# Side-chain preferences of a minibinder against a Mycoplasmatota phosphoesterase

The binder covered a surface of the Mycoplasmatota phosphoesterase built around an exposed β-strand edge, together with a helix and several loops bearing basic residues.

Target sequence: MTTFIILSDNHGDLQVISDILSSEKYDIAIHLGDYLCESSFMKKHFDFYVAGNNDFDFNAKESYELEIEGLRISLQHGHLIGSYEQLEDVNFMFNYANKYKIDILMFGHTHTPLLFTNKSVTLINPGSTSLPRFGSKSGYVLLTLNEKMIVNLERKTLVRR

Starting design, an 83-residue minibinder: QTRRIVVEIDGDTFVVNATPYRSEDDPDYLMAELIAHYPESGDPDEPGDGFLEEEVPLEDQSEAAIEAAARAAAEKLKKVLDQ

Predicted complex (target, then binder):
């Protein structure tokens, strides 16, 4: 059983990353890009992270393809997949995942959350921890996998007070 | 505040849990969190094999506007599931 914590698009807000990661229990920390900070910070806090369109980190990968709990997981920022409109289109992203035989596709870039699952494909966009768009809420995602099954998929929202 | 809305589309039953809210940055910017489910058994009280969760803007927070947003989310979910 493996629990992931999934963040994206903090755009240089390092305190929000530290606060989120200290408040949760997880096995694997993932960042989906547009972190806008030094790679040393990202390597310290995340097991996997990808470069977004605003990251000028020559040592970062633009994608990961992983196999965990018998599921194929792809990590991409999203800017190399399609337009903002296409990334917000669940049908487009479902077809993309199917085309490349991805079980779980994790992406960001839009600063708006999108969660989808059926028996074959799971799509996870956690939105932005820091700069949500179009009135959406800042947040992140917790995902738990066990033996080819999704046990839990939950978006947590951040409330400004 | 969360409203459970049952949506029928071409003989398929969907359940949408709709939570209206106001944007924290702009209280006049009206929103809904929508969690659409497709129950495998056709029983709206059973968990389904498919869901879609998104946050969308609303024109207003009337019952009609929330129901229209819920139907749109269910239609998006159905379109993907029908493939």
């Amino acid at each position: 059983m493996t629990t992931f914590i999934i963040l994206s698009d903090n755009h240089g807000d390092l305190q929000v990353i530290s606060d989120i990661l200290s408040s949760e229990k997880y096995d694997i920390a993932i960042h989906l890009g547009d972190y806008l900070c030094e790679s040393s910070f990202m390597k310290k806090h995340f097991d996997f992270y990808v470069a977004g369109n605003n990251d000028f980190d020559f040592n970062a990968k633009e994608s990961y393809e992983l196999e965990i709990e018998g599921l194929r997981i792809s990590l991409q920022h999203g800017h190399l997949i399609g337009s903002y409109e296409q990334l917000e289109d669940v049908n487009f992203m479902f077809n993309y995942a199917n085309k490349y035989k991805i079980d779980i596709l994790m992406f960001g870039h839009t600063h708006t959350p999108l969660l989808f699952t059926n028996k074959s494909v799971t799509l996870i966009n956690p939105g932005s921890t820091s700069l949500p768009r179009f009135g959406s809420k800042s947040g992140y995602v917790l995902l738990t996998l066990n033996e080819k099954m999704i046990v839990n998929l939950e978006r947590k929202t951040l409330v400004r007070r | 505040q969360t409203r459970r809305i049952v949506v029928e589309i071409d003989g398929d039953t969907f359940v949408v849990n709709a939570t209206p809210y106001r944007s924290e940055d702009d209280p006049d910017y009206l929103m809904a969190e929508l969690i659409a489910h497709y129950p495998e058994s056709g029983d709206p009280d059973e968990p389904g094999d498919g869901f879609l969760e998104e946050e969308v803007p609303l024109e207003d927070q009337s019952e009609a506007a929330i129901e229209a947003a819920a139907r749109a989310a269910a239609e998006k979910l159905k379109k993907v599931l029908d493939q």

Every structure was predicted, and every effect on binding was computed from the modelled interface rather than measured.

The binder's fourth strand paired with the target edge through backbone hydrogen bonds from F51 to target T117 and from E53 to target L115. Binder V80 lay against the target helix, while binder Y29 and M31 covered the loop at target F134 and G135. Each mutant was made from, and compared with, the best design so far, called the working design. All substitutions refer to the binder.

## The fourth strand and the target's loops

E40S+E55R had a strongly negative predicted effect. Binder E55 had contacted target P113 and S136, hydrogen-bonded to the K137 backbone and formed a salt bridge with R155, whereas binder E40 only grazed target K119. The mutant could not be placed reliably, but reversing the charge beside target R155 was a plausible cause.

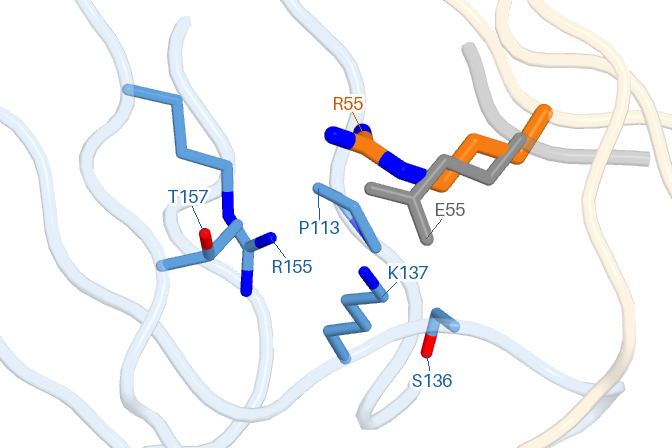
E55R beside target P113, S136, K137 and R155, with the old side chain in gray, the new one in orange and target residues in blue. In every panel, a dashed line is a polar contact in that particular model; the text follows the consensus of the predictions, so the two can differ.

E24F+M31Y+F51L was expected to be a much weaker binder. It altered three contact sites at once: E24 against target R160, M31 against target F134 and G135, and F51 against target L115, T117 and L153. No dependable binding mode emerged, so the contributions could not be separated.

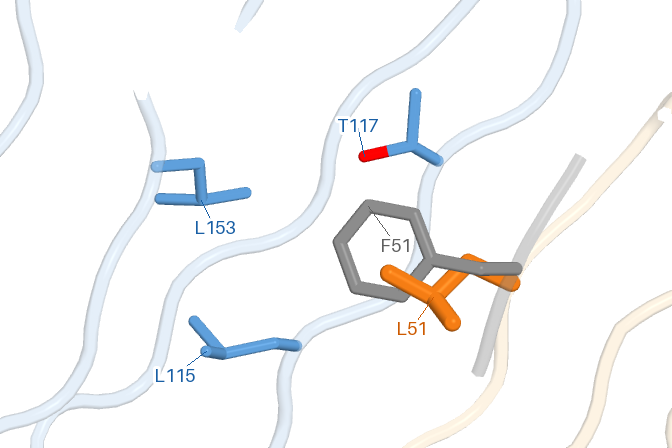
F51L with target L115, T117 and L153.

S23A+Y29E was a better predicted binder and became the working design. Binder A23 rested on target G135, which serine had only brushed. Binder E29 exchanged the tyrosine's packing on target F134 and G135 for a hydrogen bond to the G135 backbone. Glycine leaves its backbone accessible to both a methyl group and a polar partner, so either substitution may have helped.

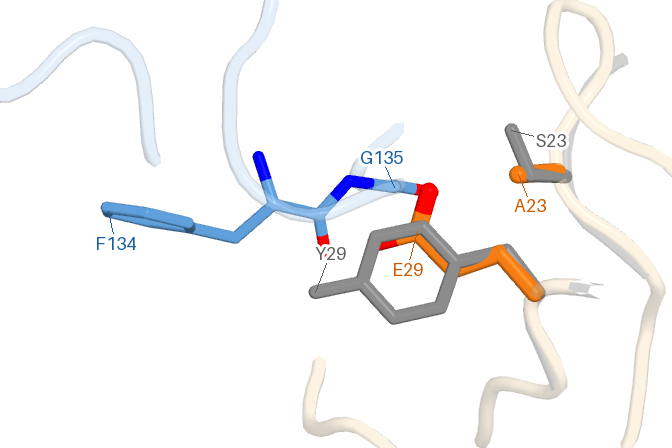
S23A and Y29E at target F134 and G135.

M31E+Q83S was predicted to be highly damaging, and the binder's position became uncertain. M31E put a charge where a nonpolar side chain had covered target F134 and G135. Q83S shortened a residue that had hydrogen-bonded to target N91 and N95. Either the cost of burying a carboxylate or the loss of reach could have contributed.

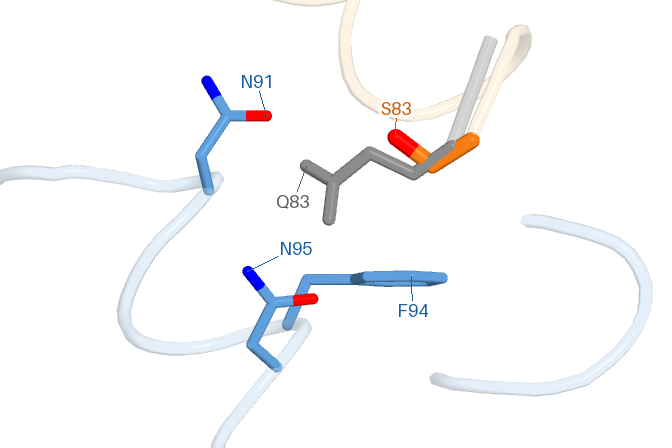
Q83S near target N91, F94 and N95, with the mutant superimposed on the earlier design's pose.

## The strand edge and the adjoining helix

D49N+E53D was predicted to destabilize the complex greatly. Binder D53 retained the backbone hydrogen bond and packing with target L115. Neutral N49, however, lost the aspartate's salt bridge to target K119 and kept only marginal contact with target T117. That ion pair was the clearest loss, although aspartate is also a poor strand former.

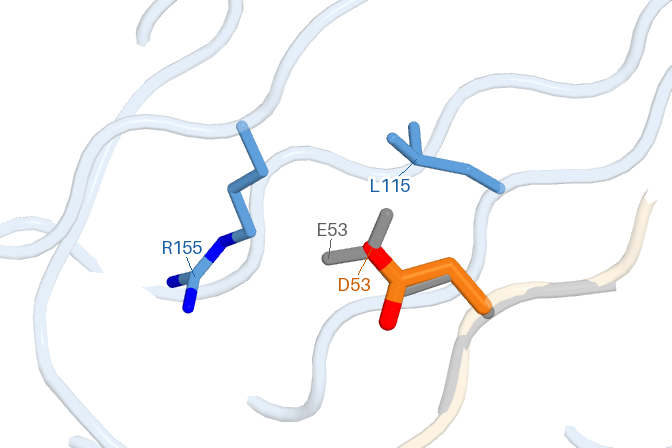
E53D with target L115 and R155.

E55D+V80Y was a far poorer predicted binder. One methylene shorter than glutamate, binder D55 lost the salt bridge to target R155 and the hydrogen bond to target K137. Binder Y80 still met target V90, N91 and F116, but no longer F94. Binder L52 also lost target V90, and binder Q83 lost its hydrogen bonds, suggesting that the bulky ring displaced its neighbours from the target helix.

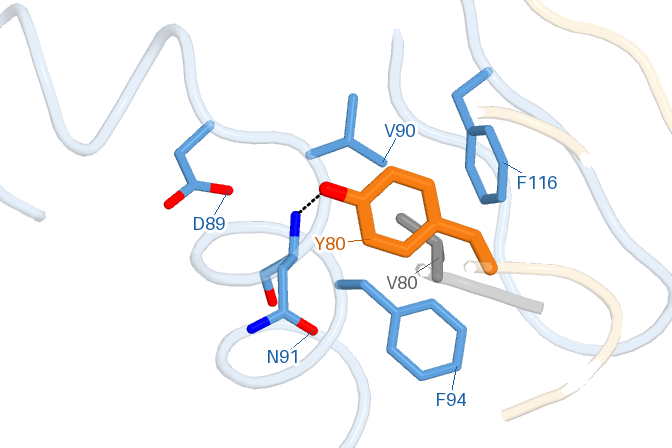
V80Y among target V90, N91, F94 and F116.

For E24L+L52I+Q83N, the predicted effect was strongly negative. The original residues had contacted target R160, target V90 and F116, and target N91 and N95, respectively. Isoleucine branches closer to the backbone than leucine, and asparagine is shorter than glutamine, but without a trustworthy model of the complex the cause remained open.

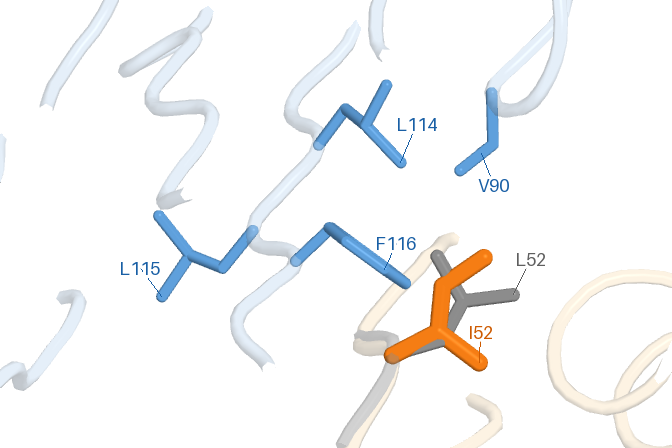
L52I with target V90, L114, L115 and F116.

E54D+E55S was expected to bind far more weakly. Neither new residue held a consistent target contact. Binder E54 had merely skimmed target P113 and L114, so losing the packing, hydrogen bond and salt bridge of binder E55 was the likelier explanation.

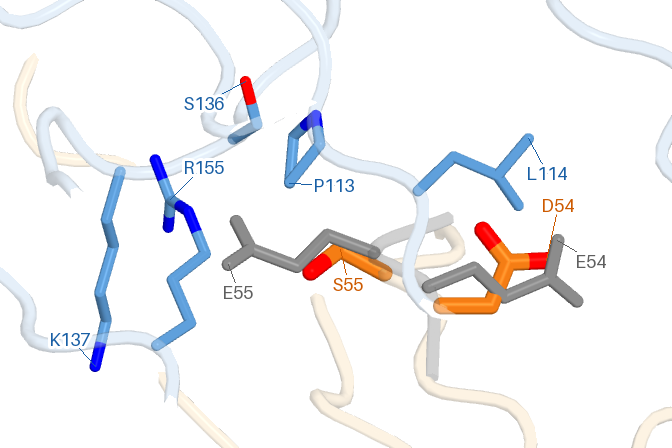
E54D and E55S near target P113, L114, S136, K137 and R155.

E29D+F51L+V80A was predicted to be severely damaging. Binder D29 lost the hydrogen bond to target G135. Binder L51 stayed paired with target T117 but no longer reached L115 or L153. Binder A80 kept target F116 and made a backbone hydrogen bond to N91, while losing packing along the target helix. All three side chains had become smaller, which probably left the interface underfilled.

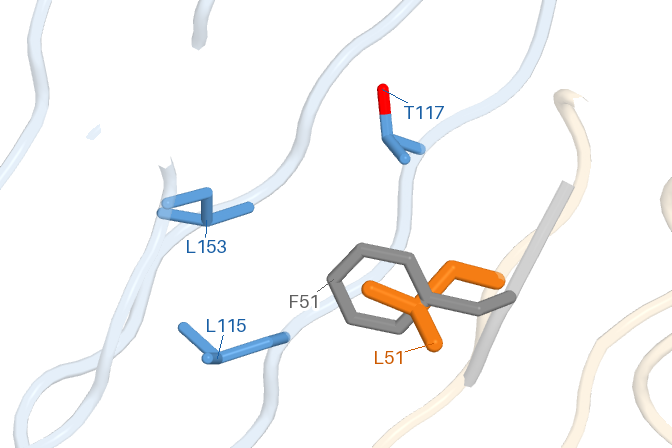
F51L beside target L115, T117 and L153.

## The peripheral loops and the binder helix

A23D+G50A was a poorer predicted binder. Binder D23 still lay on target G135, and A50 packed against target N118, which glycine had scarcely touched. Elsewhere, binder D49 lost its packing with target K119. A shift in that binder loop, or the cost of desolvating D23, may have outweighed the added contact.

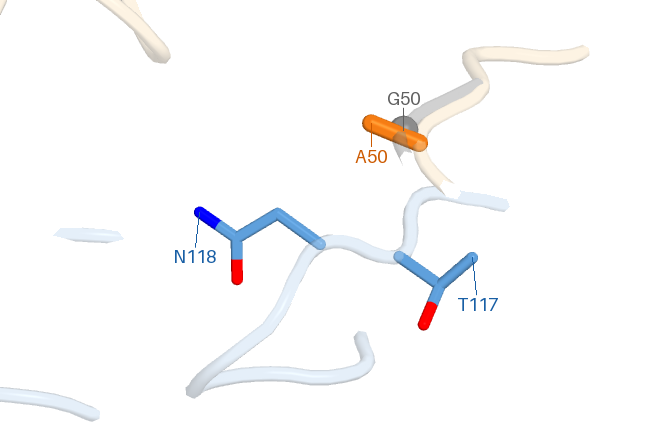
G50A with target T117 and N118.

M31Y+E55R was predicted to destabilize the complex markedly. Binder Y31 preserved contact with target F134 and G135. Binder R55 still touched target P113 and S136, but placed a positive charge beside R155 where the salt bridge had been, making repulsion a likely contributor. In addition, binder Y21 shifted its packing from target K137 to G135, binder A23 lost target G135, and binder Q83 lost its bond to target N95.

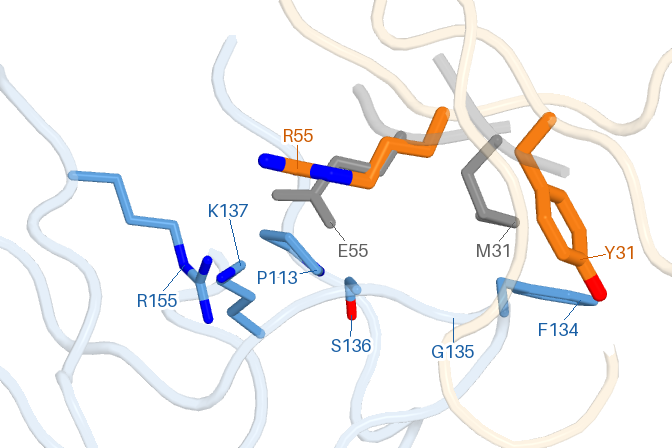
M31Y and E55R with target P113, F134, G135, S136 and R155.

E29L+L77Y had a positive predicted effect and was carried forward. Binder L29 packed against target G135 instead of hydrogen-bonding to it, and Y77 took over the leucine's contact with target F116. Packing on target K119 passed from binder D49 to E40. Aromatic contact with F116 or nonpolar cover over G135 could have supplied the gain, but neither was tested alone.

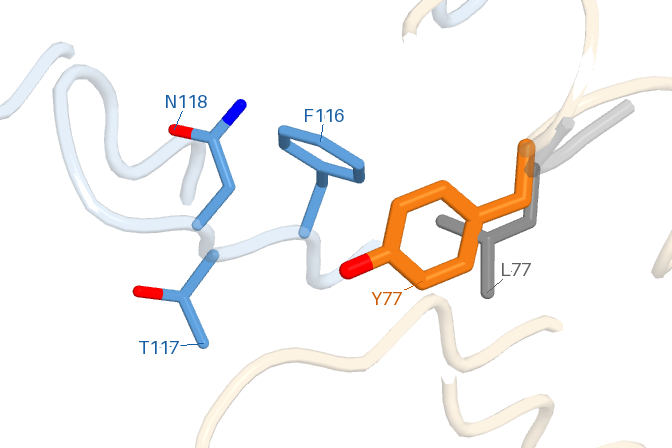
L77Y near target F116, T117 and N118.

E24R+D25N was predicted to be tolerated, with no clear gain, and was not retained. Binder R24 lay along target R160 and additionally R161, while N25 gave up the salt bridge to target R160. Charge pairing with this terminal segment therefore appeared to matter little.

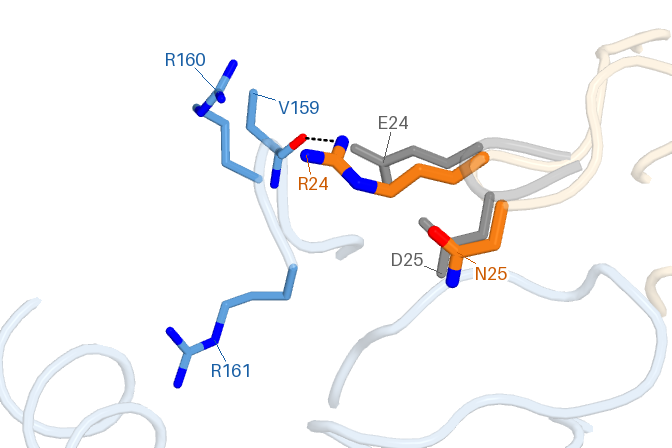
E24R and D25N beside target V159, R160 and R161.

## The paired strand and its polar rim

E40K+D49E+E53K was expected to be a much weaker binder. Binder K40 lost the glutamate's salt bridge with target K119, and position 49 remained marginal. Binder K53 kept its contacts with target L115, while binder E55 lost packing on target K137. Two acid-to-lysine changes near a basic surface were plausibly unfavorable.

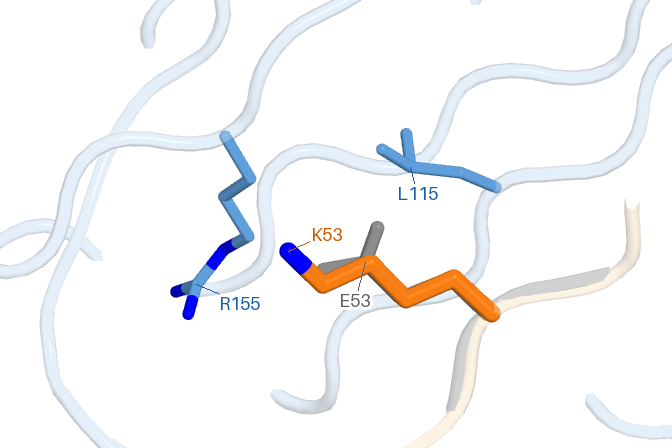
E53K with target L115 and R155.

The predicted effect of E40Y+Q83M was neutral, leaving the working design unchanged. Binder Y40 touched target K119 without a salt bridge, and M83 replaced hydrogen bonds with packing on target N91 and F94. Binder D25 also lost its ion pair with target R160. Packing may have compensated for the polar interactions, or those interactions may have contributed little.

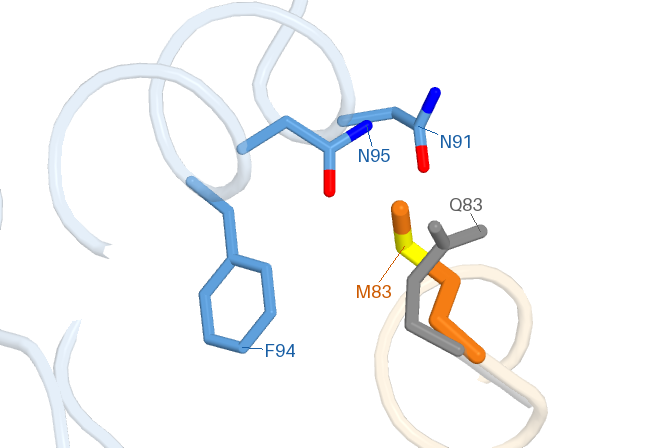
Q83M at target N91, F94 and N95.

L30P+G50N+E53Q was predicted to be advantageous and became the working design. Binder N50 gained packing on target N118, Q53 preserved the contacts with target L115, and position 30 had no persistent target contact before or after. Binder D25 lost its salt bridge, and binder L29 left target G135. The contacts did not readily explain the gain, since A50 had also reached target N118 in a poorer mutant.

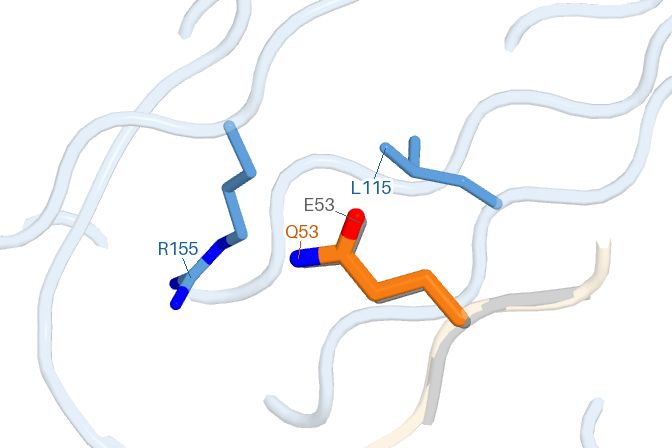
E53Q beside target L115 and R155.

## The interface as a whole

The last mutant was the best overall and a far better predicted binder than the starting design, from which it differed by S23A+Y29L+L30P+G50N+E53Q+L77Y.

Final sequence: QTRRIVVEIDGDTFVVNATPYRAEDDPDLPMAELIAHYPESGDPDEPGDNFLQEEVPLEDQSEAAIEAAARAAAEKYKKVLDQ

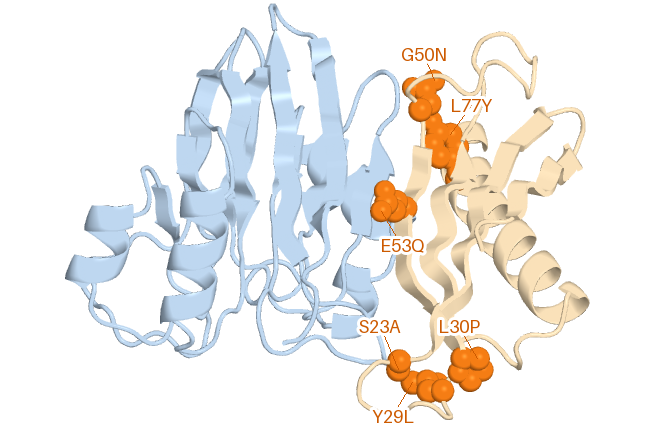
The final complex, with the target in pale blue, the binder in pale orange and side chains that differ from the start as orange spheres.

Because substitutions were always combined, preferences at single positions remained inferences. The predictions favored a binder strand paired with target L115 and T117, carrying phenylalanine at 51 to reach target L153, leucine at 52 against target F116, and glutamate at 55 to engage target K137 and R155. Around that strand, they favored valine at binder position 80 against the target helix and methionine at 31 over target F134 and G135. Binder A23, L29, P30, N50, Q53 and Y77 accompanied improvements, while positions 24, 25, 40 and 83 accepted some different chemistry.

The predictions disfavored combinations that shortened binder E55 or reversed its charge, reduced F51 to leucine, enlarged or shrank V80, replaced M31 with glutamate or tyrosine, or put lysines at 40 and 53 near the target's basic residues.